Researcher: The target is 2-dehydro-3-deoxy-D-gluconate 5-dehydrogenase from Alphaproteobacteria.

Target sequence: MTYPAFDLTGKTALVTGGNSGIGLGMAEALARADADICIWGTNEQKNSLASEKLTRHGIKVLALQCDVAVETAVEDAFAKTLDALGQVDAWFCQCRCRRVGQVLR

Starting nanobody, numbered sequentially along the chain: QVQLVESGGGLVQAGGSLRLSCAASGFTVSDIYSHWYRQAPGKEREWVAAIRPRGGSTHYADSVKGRFTISRDNAKNTVYLQMNSLKPEDTAVYYCNVFENHPYYGGESYWGQGTQVTVSS

The predicted pose of the binder on its target:
């Protein structure tokens, strides 16, 4: 047993760059709190491995290939996220460290 | 193939009750995540209730707690939403949703066609 989970049941979190590193760690912490998770990443193999890890927490997991630098890809991925998970309650963007001053839309 | 058929909607007076049903085929409702969502005219779809596979734990949006109850009948492979003390604000199309995880390919979501609930004042 680690920490007691905060109860985020019924909430959906989107984590860009959530297929590895800090993003995956954040996604796992949210999943331990029972949030449903969508991750976006460019590498499908990393997406698949992250999805496997996240589903072990007993929550809904969606993993999408998305290059957040491409506006149309972001629009398409967000539409797919809403269609599959019904809502997005929180966005966690890890691309901020790579793009100083980028504003998420 | 997965099919979801909602039923039980209709017109009801404020303070009344309805029971919605979501009959499922192509999977076992006790093994997957089941939800009810609703969408009122001009509003975004909102989550209403969930029942988890294991243990059958149930969860509700604040707006419906104490009035709505989600349940399932494994023998009939059906998920229910019992709606009591209905208010005009509950007027919406109600959707059944199921979600199946696929560890290496991401999850899949399936939606029913929806059933209209109209609560008159």
């Amino acid at each position: 047993m680690t920490y007691p989970a905060f109860d985020l049941t019924g909430k959906t979190a989107l984590v860009t760059g959530g297929n590895s590193g800090i993003g995956l760690g954040m996604a796992e912490a949210l999943a331990r709190a029972d949030a449903d998770i969508c991750i976006w990443g460019t590498n499908e193999q990393k997406n698949s491995l992250a999805s496997e890890k996240l589903t072990r927490h007993g929550i809904k997991v969606l993993a999408l290939q998305c290059d957040v630098a491409v506006e149309t890809a972001v629009e398409d991925a967000f539409a797919k996220t809403l269609d599959a998970l019904g809502q997005v309650d929180a966005w966690f963007c890890q691309c901020r460290c790579r793009r100083v001053g980028q504003v998420l839309r | 193939q997965v099919q979801l058929v909602e039923s039980g909607g209709g017109l009801v007076q404020a303070g009344g009750s309805l029971r919605l049903s979501c009959a499922a085929s192509g999977f076992t409702v006790s093994d997957i995540y089941s939800h009810w969502y609703r969408q009122a005219p001009g509003k975004e779809r909102e989550w209403v209730a969930a029942i988890r596979p294991r243990g059958g734990s149930t969860h509700y949006a604040d707006s419906v707690k104490g009035r709505f109850t989600i349940s399932r009948d494994n023998a009939k492979n059906t998920v229910y939403l019992q709606m009591n003390s209905l208010k005009p604000e509950d007027t919406a199309v109600y959707y059944c949703n199921v979600f199946e995880n696929h560890p290496y390919y991401g999850g899949e979501s399936y939606w029913g066609q929806g059933t209209q609930v109209t609560v008159s004042s």

Modeller: All structures and binding effects here are computed predictions, with no experimental measurements behind them.

Researcher: With the starting nanobody as the template, what does Gly106Val in CDR3 do?

Modeller: It is predicted to destabilize the complex greatly. Gly106 only grazes the target's Ala63, and with valine there is no reliable binding pose. A branched, nonpolar side chain may be hard to accommodate in this version of the loop, but that faint contact does not establish a cause.

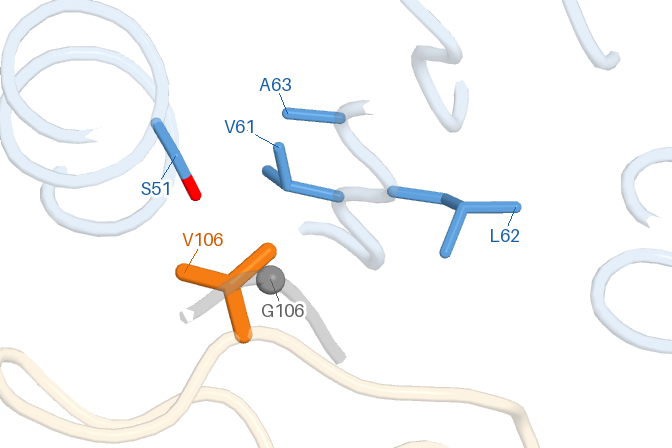
Gly106Val, with the old residue in gray, the new one in orange and target residues Ser51, Val61, Leu62 and Ala63 in blue. Dashes in these pictures mark polar contacts in a single prediction; the description keeps to bonds found in a majority of the models.

Researcher: What about His102Phe, in the same loop?

Modeller: This variant scores below the template. His102 just brushes the target's Ser51, and phenylalanine leaves the nanobody's placement uncertain. Histidine's polar ring may suit the loop better, though the contacts say little.

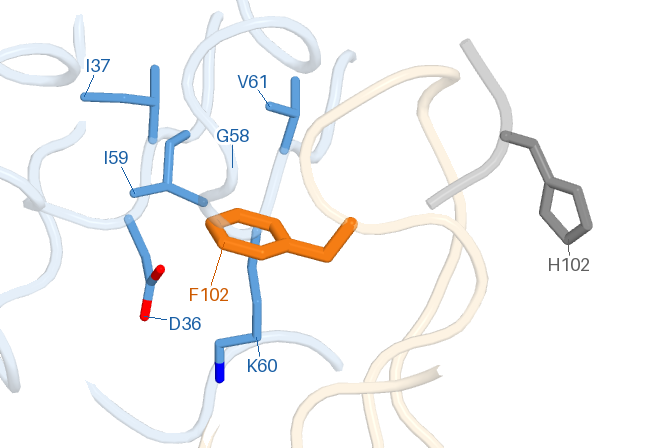
His102Phe laid onto the template's pose, with target residues including Gly58, Ile59, Lys60 and Val61.

Researcher: And Ser109Phe, further along CDR3?

Modeller: It is predicted to bind far worse. Ser109 rests against the target's Ala84 and hydrogen-bonds to its backbone, whereas the variant has no dependable pose. Phenylalanine lacks the hydroxyl for that bond, and its ring is probably too large for the space.

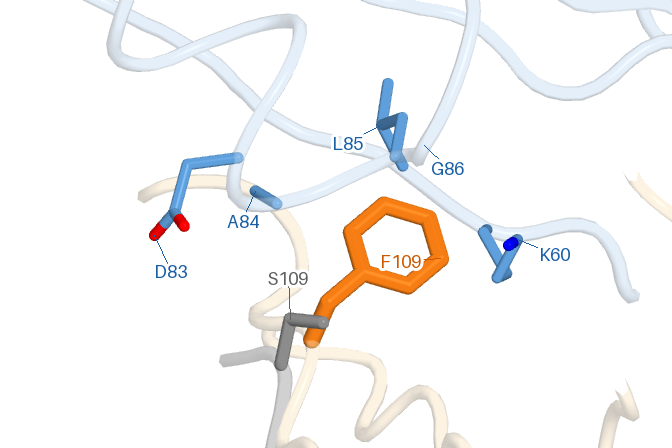
Ser109Phe laid onto the template's pose, with target residues Lys60 and Asp83 through Gly86.

Researcher: How does Ile32Ala in CDR1 fare?

Modeller: It is predicted to boost binding, and this variant becomes the template. Neither isoleucine nor alanine touches the target consistently. Elsewhere, the binder's Arg52 loses a hydrogen bond to the backbone of the target's Gly58, so the contacts do not explain the gain.

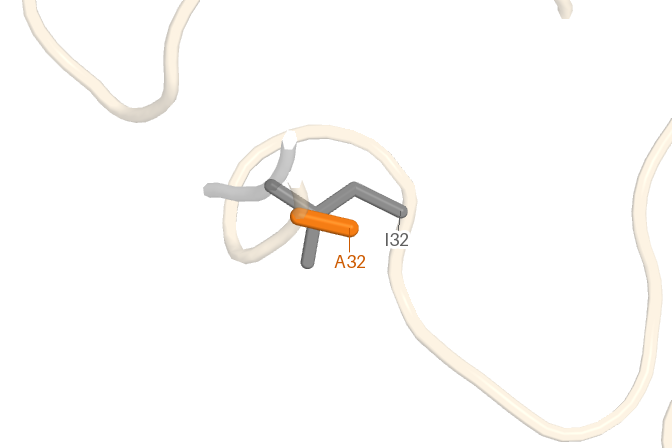
Ile32Ala, with no target residue close enough to be drawn.

Researcher: What happens with Gly106Thr in CDR3?

Modeller: The variant scores far below the template. Here Gly106 lightly touches the target's Ser51, Val61 and Ala63, and with threonine no convincing pose emerges. Threonine, like valine, branches close to the backbone, which may restrict the loop unfavorably in this particular sequence context.

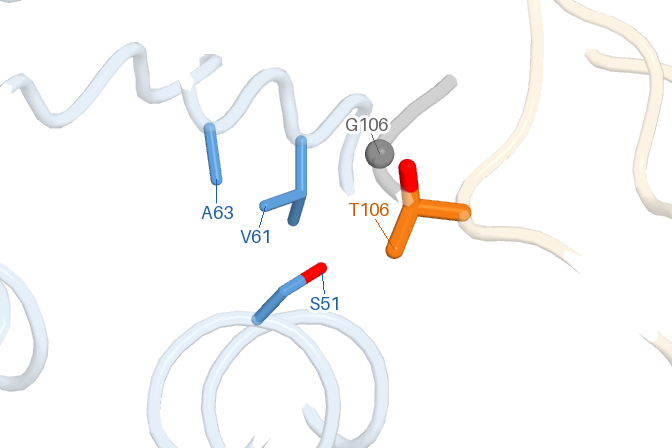
Gly106Thr laid onto the template's pose, with target residues Ser51, Val61 and Ala63.

Researcher: And Tyr105Asp, next door?

Modeller: That replacement is predicted to diminish binding. Neither side chain has a lasting target contact, but other contacts shift. The binder's Arg52 stops packing against the target's Asp34 and trades a hydrogen bond to that residue's backbone for one to Gly58. The binder's Tyr104 gains a hydrogen bond to the target's Glu52. These mixed changes offer no clear cause.

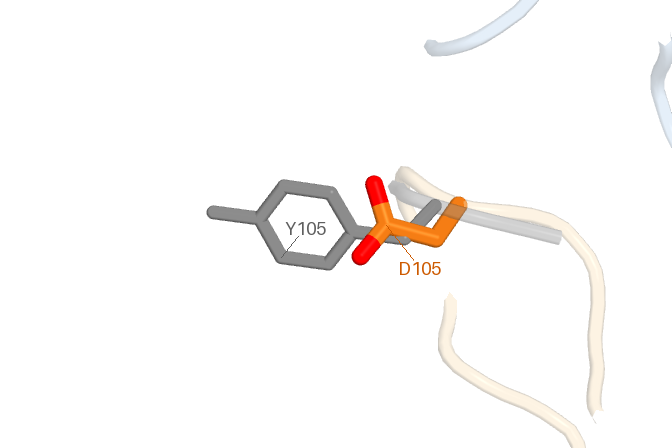
Tyr105Asp, with no target residue near enough to show.

Researcher: What does Arg52Tyr do in CDR2?

Modeller: It is predicted to bind worse. Arg52 forms a salt bridge with the target's Asp34, lies against it and hydrogen-bonds to its backbone. With tyrosine the nanobody adopts a different pose, the new ring meeting the target's Glu75 and Phe78. Losing the positive charge plausibly removes an anchor for the original arrangement.

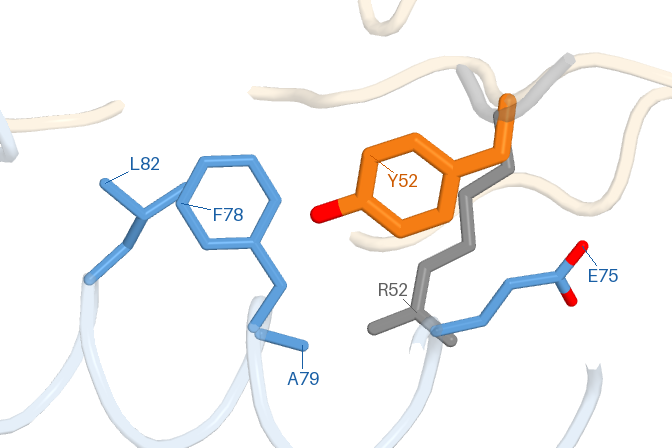
Arg52Tyr, with the template laid onto the new pose beside target residues Glu75, Phe78, Ala79 and Leu82.

Researcher: How about Asn101Glu together with Tyr104Gln, both in CDR3?

Modeller: The pair is predicted to destabilize the complex severely. In the template, Asn101 sits against the target's Thr55 and hydrogen-bonds to the backbone of Ile59 and Val61. The binder's Tyr104 lies against the target's helical Ser48 and Glu52, with a backbone hydrogen bond to Ser48. The variant cannot be placed reliably. Glutamate lacks asparagine's hydrogen-bond donor and glutamine lacks tyrosine's ring, so either replacement could be responsible.

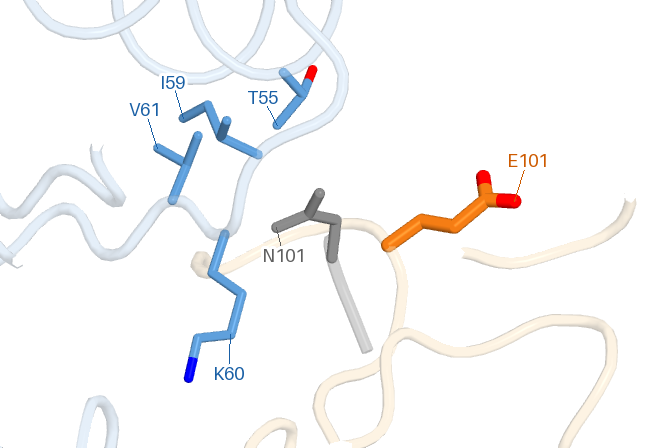
Asn101Glu laid onto the template's pose, with target residues Thr55, Ile59, Lys60 and Val61.

Researcher: And Asn97Leu with Gly107Phe, also in CDR3?

Modeller: This variant scores far below the template. Asn97 only skims the target's Lys60 and Ala84, while the binder's Gly107 forms a backbone-to-backbone hydrogen bond with Val61 in a target strand. No trustworthy pose remains after the replacements. A bulky ring could obstruct that close backbone approach, but its effect cannot be separated from the leucine's.

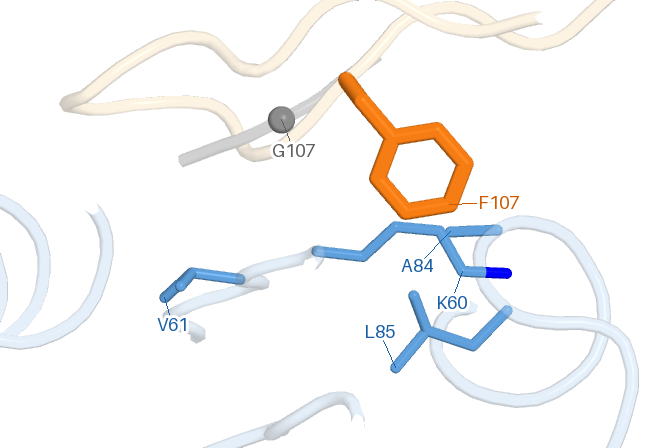
Gly107Phe, with target residues Lys60, Val61, Ala84 and Leu85.

Researcher: What comes of Arg52Lys in CDR2?

Modeller: It is predicted to stabilize the complex, and it joins Ala32 in the template. Lysine keeps the salt bridge with the target's Asp34, gives up arginine's packing and backbone hydrogen bond there, and bonds to the backbone of the target's Gly58. Alongside the tyrosine result, this suggests that positive charge matters, and that lysine's compact tip fits well between these two loop residues.

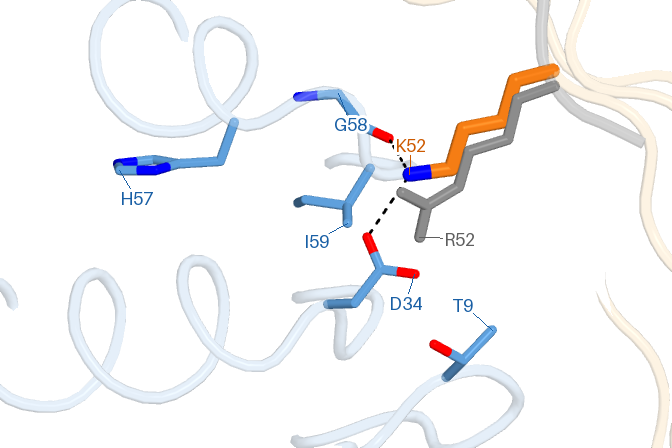
Arg52Lys, with target residues Thr9, Asp34, His57, Gly58 and Ile59.

Researcher: How does Tyr33His in CDR1 compare?

Modeller: It scores about level with the template, which keeps tyrosine. Tyr33 covers the target's Gly58, Ile59 and Lys60 and hydrogen-bonds to the backbone of the first two. Histidine retains only the packing against Ile59 and Lys60. A ring on that surface may therefore matter more than the hydrogen bonds.

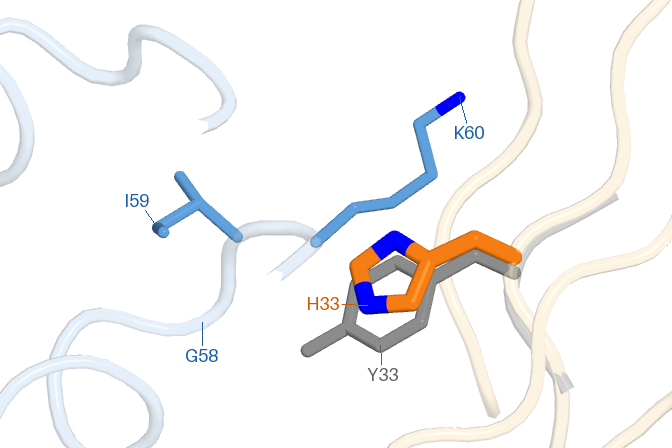
Tyr33His, with target residues Gly58, Ile59 and Lys60.

Researcher: What about Tyr105Leu in CDR3?

Modeller: It is predicted to diminish binding sharply. Tyr105 has only a glancing contact with the target's Ala63, yet leucine leaves the pose unresolved. Since aspartate also scores lower, the aromatic ring may help shape the loop, although the target contacts do not show how.

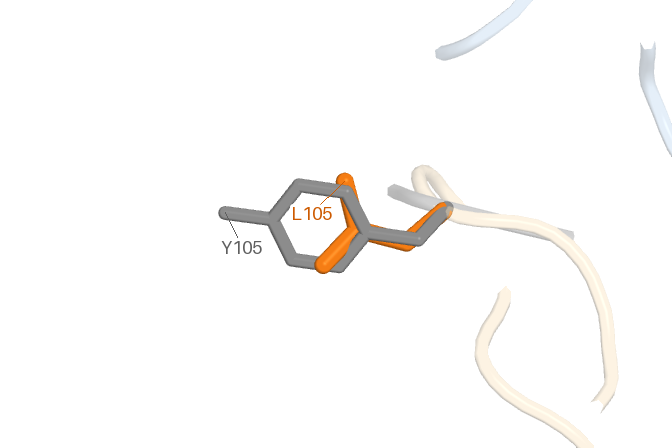
Tyr105Leu laid onto the template's pose, with no target residue close enough to be drawn.

Researcher: And His59Lys in CDR2?

Modeller: Predicted binding is essentially unchanged, so histidine stays. Both side chains lean on the target's Thr9, and lysine adds a salt bridge to the target's Asp7. The attraction may be offset by the cost of immobilizing lysine and displacing water from the charges.

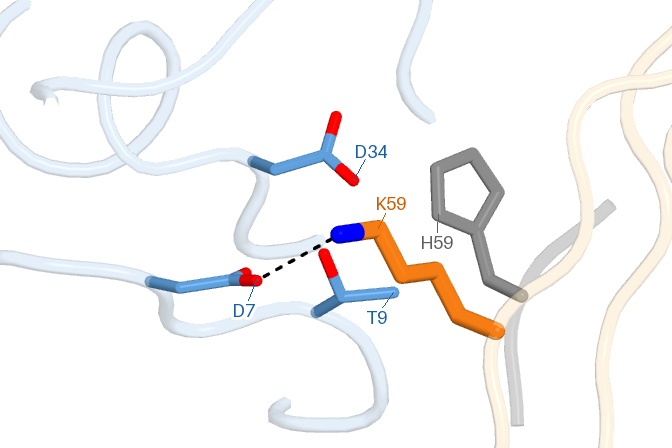
His59Lys, with target residues Asp7, Thr9 and Asp34.

Researcher: What does His35Asp in CDR1 do?

Modeller: This variant is predicted to bind better and becomes the template. His35 simply packs against the target's Lys60, whereas aspartate forms a salt bridge with it. The binder's Asn97 also gains a hydrogen bond to that lysine, while its framework Tyr37 loses one. A negative charge probably suits this site because Lys60 is surrounded by binder residues and benefits from a charged partner.

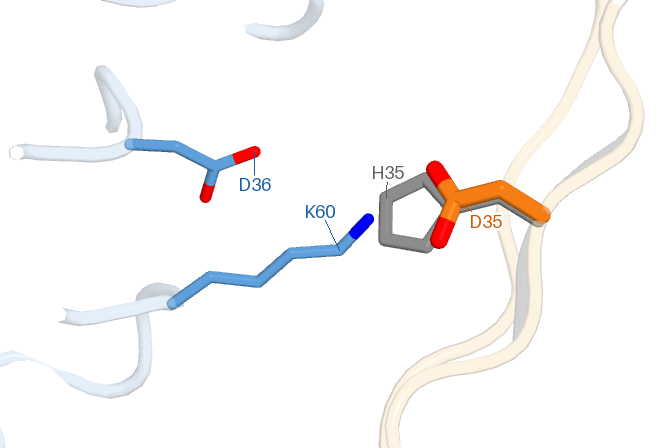
His35Asp, with target residues Asp36 and Lys60.

Researcher: How do Asn101Phe and Tyr104Gly fare together in CDR3?

Modeller: They are predicted to diminish binding greatly. The template's Asn101 touches the target's Thr55 and bonds to the backbone of Ile59 and Val61. Its Tyr104 rests on the target's Glu52 and makes a backbone hydrogen bond to Ser48. The variant has no well-defined placement. Phenylalanine cannot make asparagine's side-chain bonds, and glycine removes a ring while loosening the loop, so both may contribute.

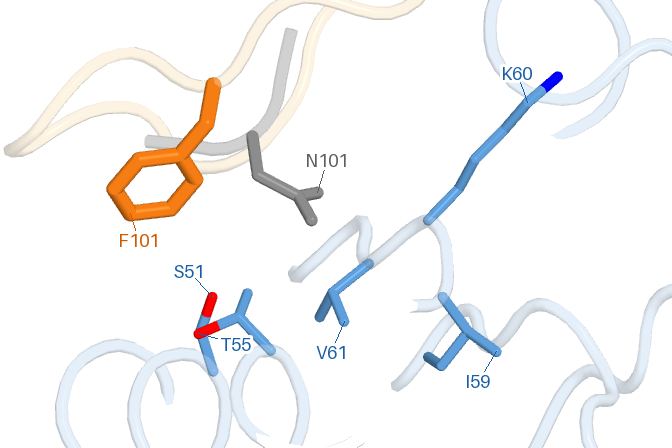
Asn101Phe laid onto the template's pose, with target residues Ser51, Thr55, Ile59, Lys60 and Val61.

Researcher: And Ser109Asp, in the same loop?

Modeller: It scores far below the template. Serine packs against the target's Ala84 and bonds to its backbone, but aspartate yields no credible pose. A carboxylate cannot donate a hydrogen bond and may be repelled by the target's nearby Asp83. Together with the phenylalanine result, this points to a preference for a small, neutral donor.

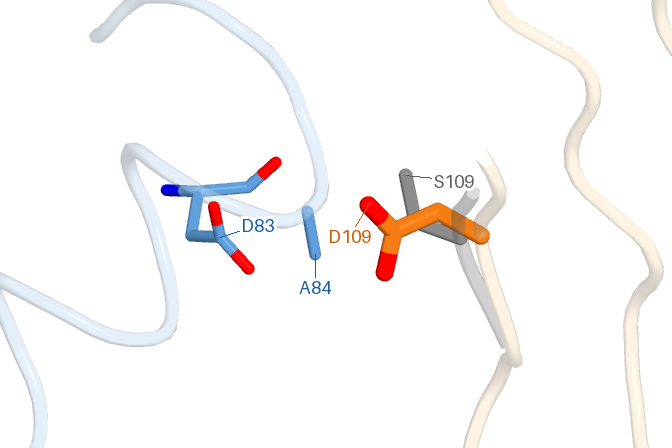
Ser109Asp, with target residues Asp83 and Ala84.

Researcher: What about Gly106Thr combined with Glu108Thr in CDR3?

Modeller: The pair is predicted to stabilize the complex, and both replacements enter the template. Where Gly106 merely grazes the target's Val61, Thr106 nestles against the target's Ala63 and hydrogen-bonds to its backbone. Binder position 108 has no persistent target contact before or after. The binder's Phe99 gains packing against the target's Leu62, and the binder's Tyr105 gains a backbone hydrogen bond to the target's Ser51.

Gly106Thr alone scores far below an earlier template, so its effect appears to depend on context. Thr108 might help the loop lie along the target's strand, but Lys52 and Asp35 are also new since that comparison, and no single replacement can take the credit.

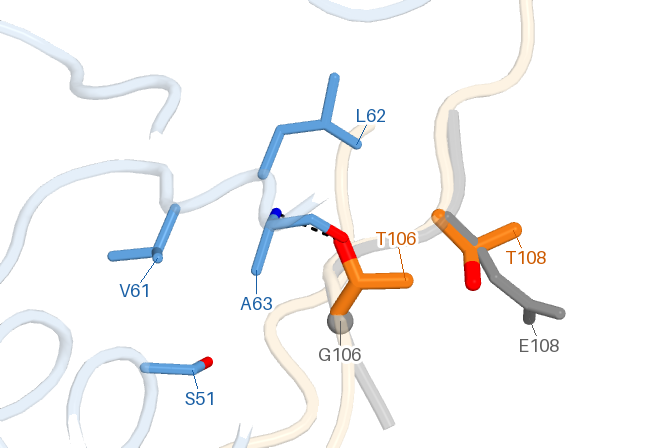
Gly106Thr and Glu108Thr, with target residues Ser51, Val61, Leu62 and Ala63.

Researcher: Which design is best overall?

Modeller: The one carrying Ile32Ala, His35Asp, Arg52Lys, Gly106Thr and Glu108Thr. It is predicted to bind far better than the starting nanobody, with a confidently modelled interface.

Its sequence: QVQLVESGGGLVQAGGSLRLSCAASGFTVSDAYSDWYRQAPGKEREWVAAIKPRGGSTHYADSVKGRFTISRDNAKNTVYLQMNSLKPEDTAVYYCNVFENHPYYTGTSYWGQGTQVTVSS

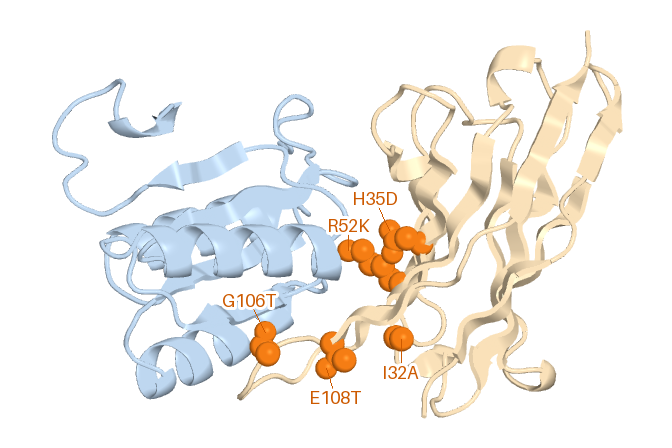
The whole final complex, with the target in pale blue, the binder in pale orange and side chains that differ from the start as orange spheres.

Researcher: What does this target want from a binder?

Modeller: The predictions favor two charge pairs: aspartate at binder position 35 facing the target's Lys60, and a positive residue at 52, preferably lysine, facing the target's Asp34. An extra salt bridge from binder position 59 brings no clear benefit, and either tyrosine or histidine serves at 33.

They also favor a CDR3 that hydrogen-bonds to the target's backbone through small, neutral residues: Asn101, Gly107, Ser109 and, in the final sequence with Thr108, Thr106. The binder's Phe99, Pro103 and Tyr104 supply packing, supported by framework Tyr37, Arg45, Trp47 and Trp111, though none of these is tested alone. With little direct side-chain contact, Ala32, His102 and Tyr105 are still preferred over the alternatives tried.

The predictions argue against bulk or negative charge at binder position 109, tyrosine at 52, and a branched residue at 106 without the accompanying replacements. They also disfavor the paired replacements tried at 101 and 104 and at 97 and 107, each of which alters a residue bonded to the target's backbone.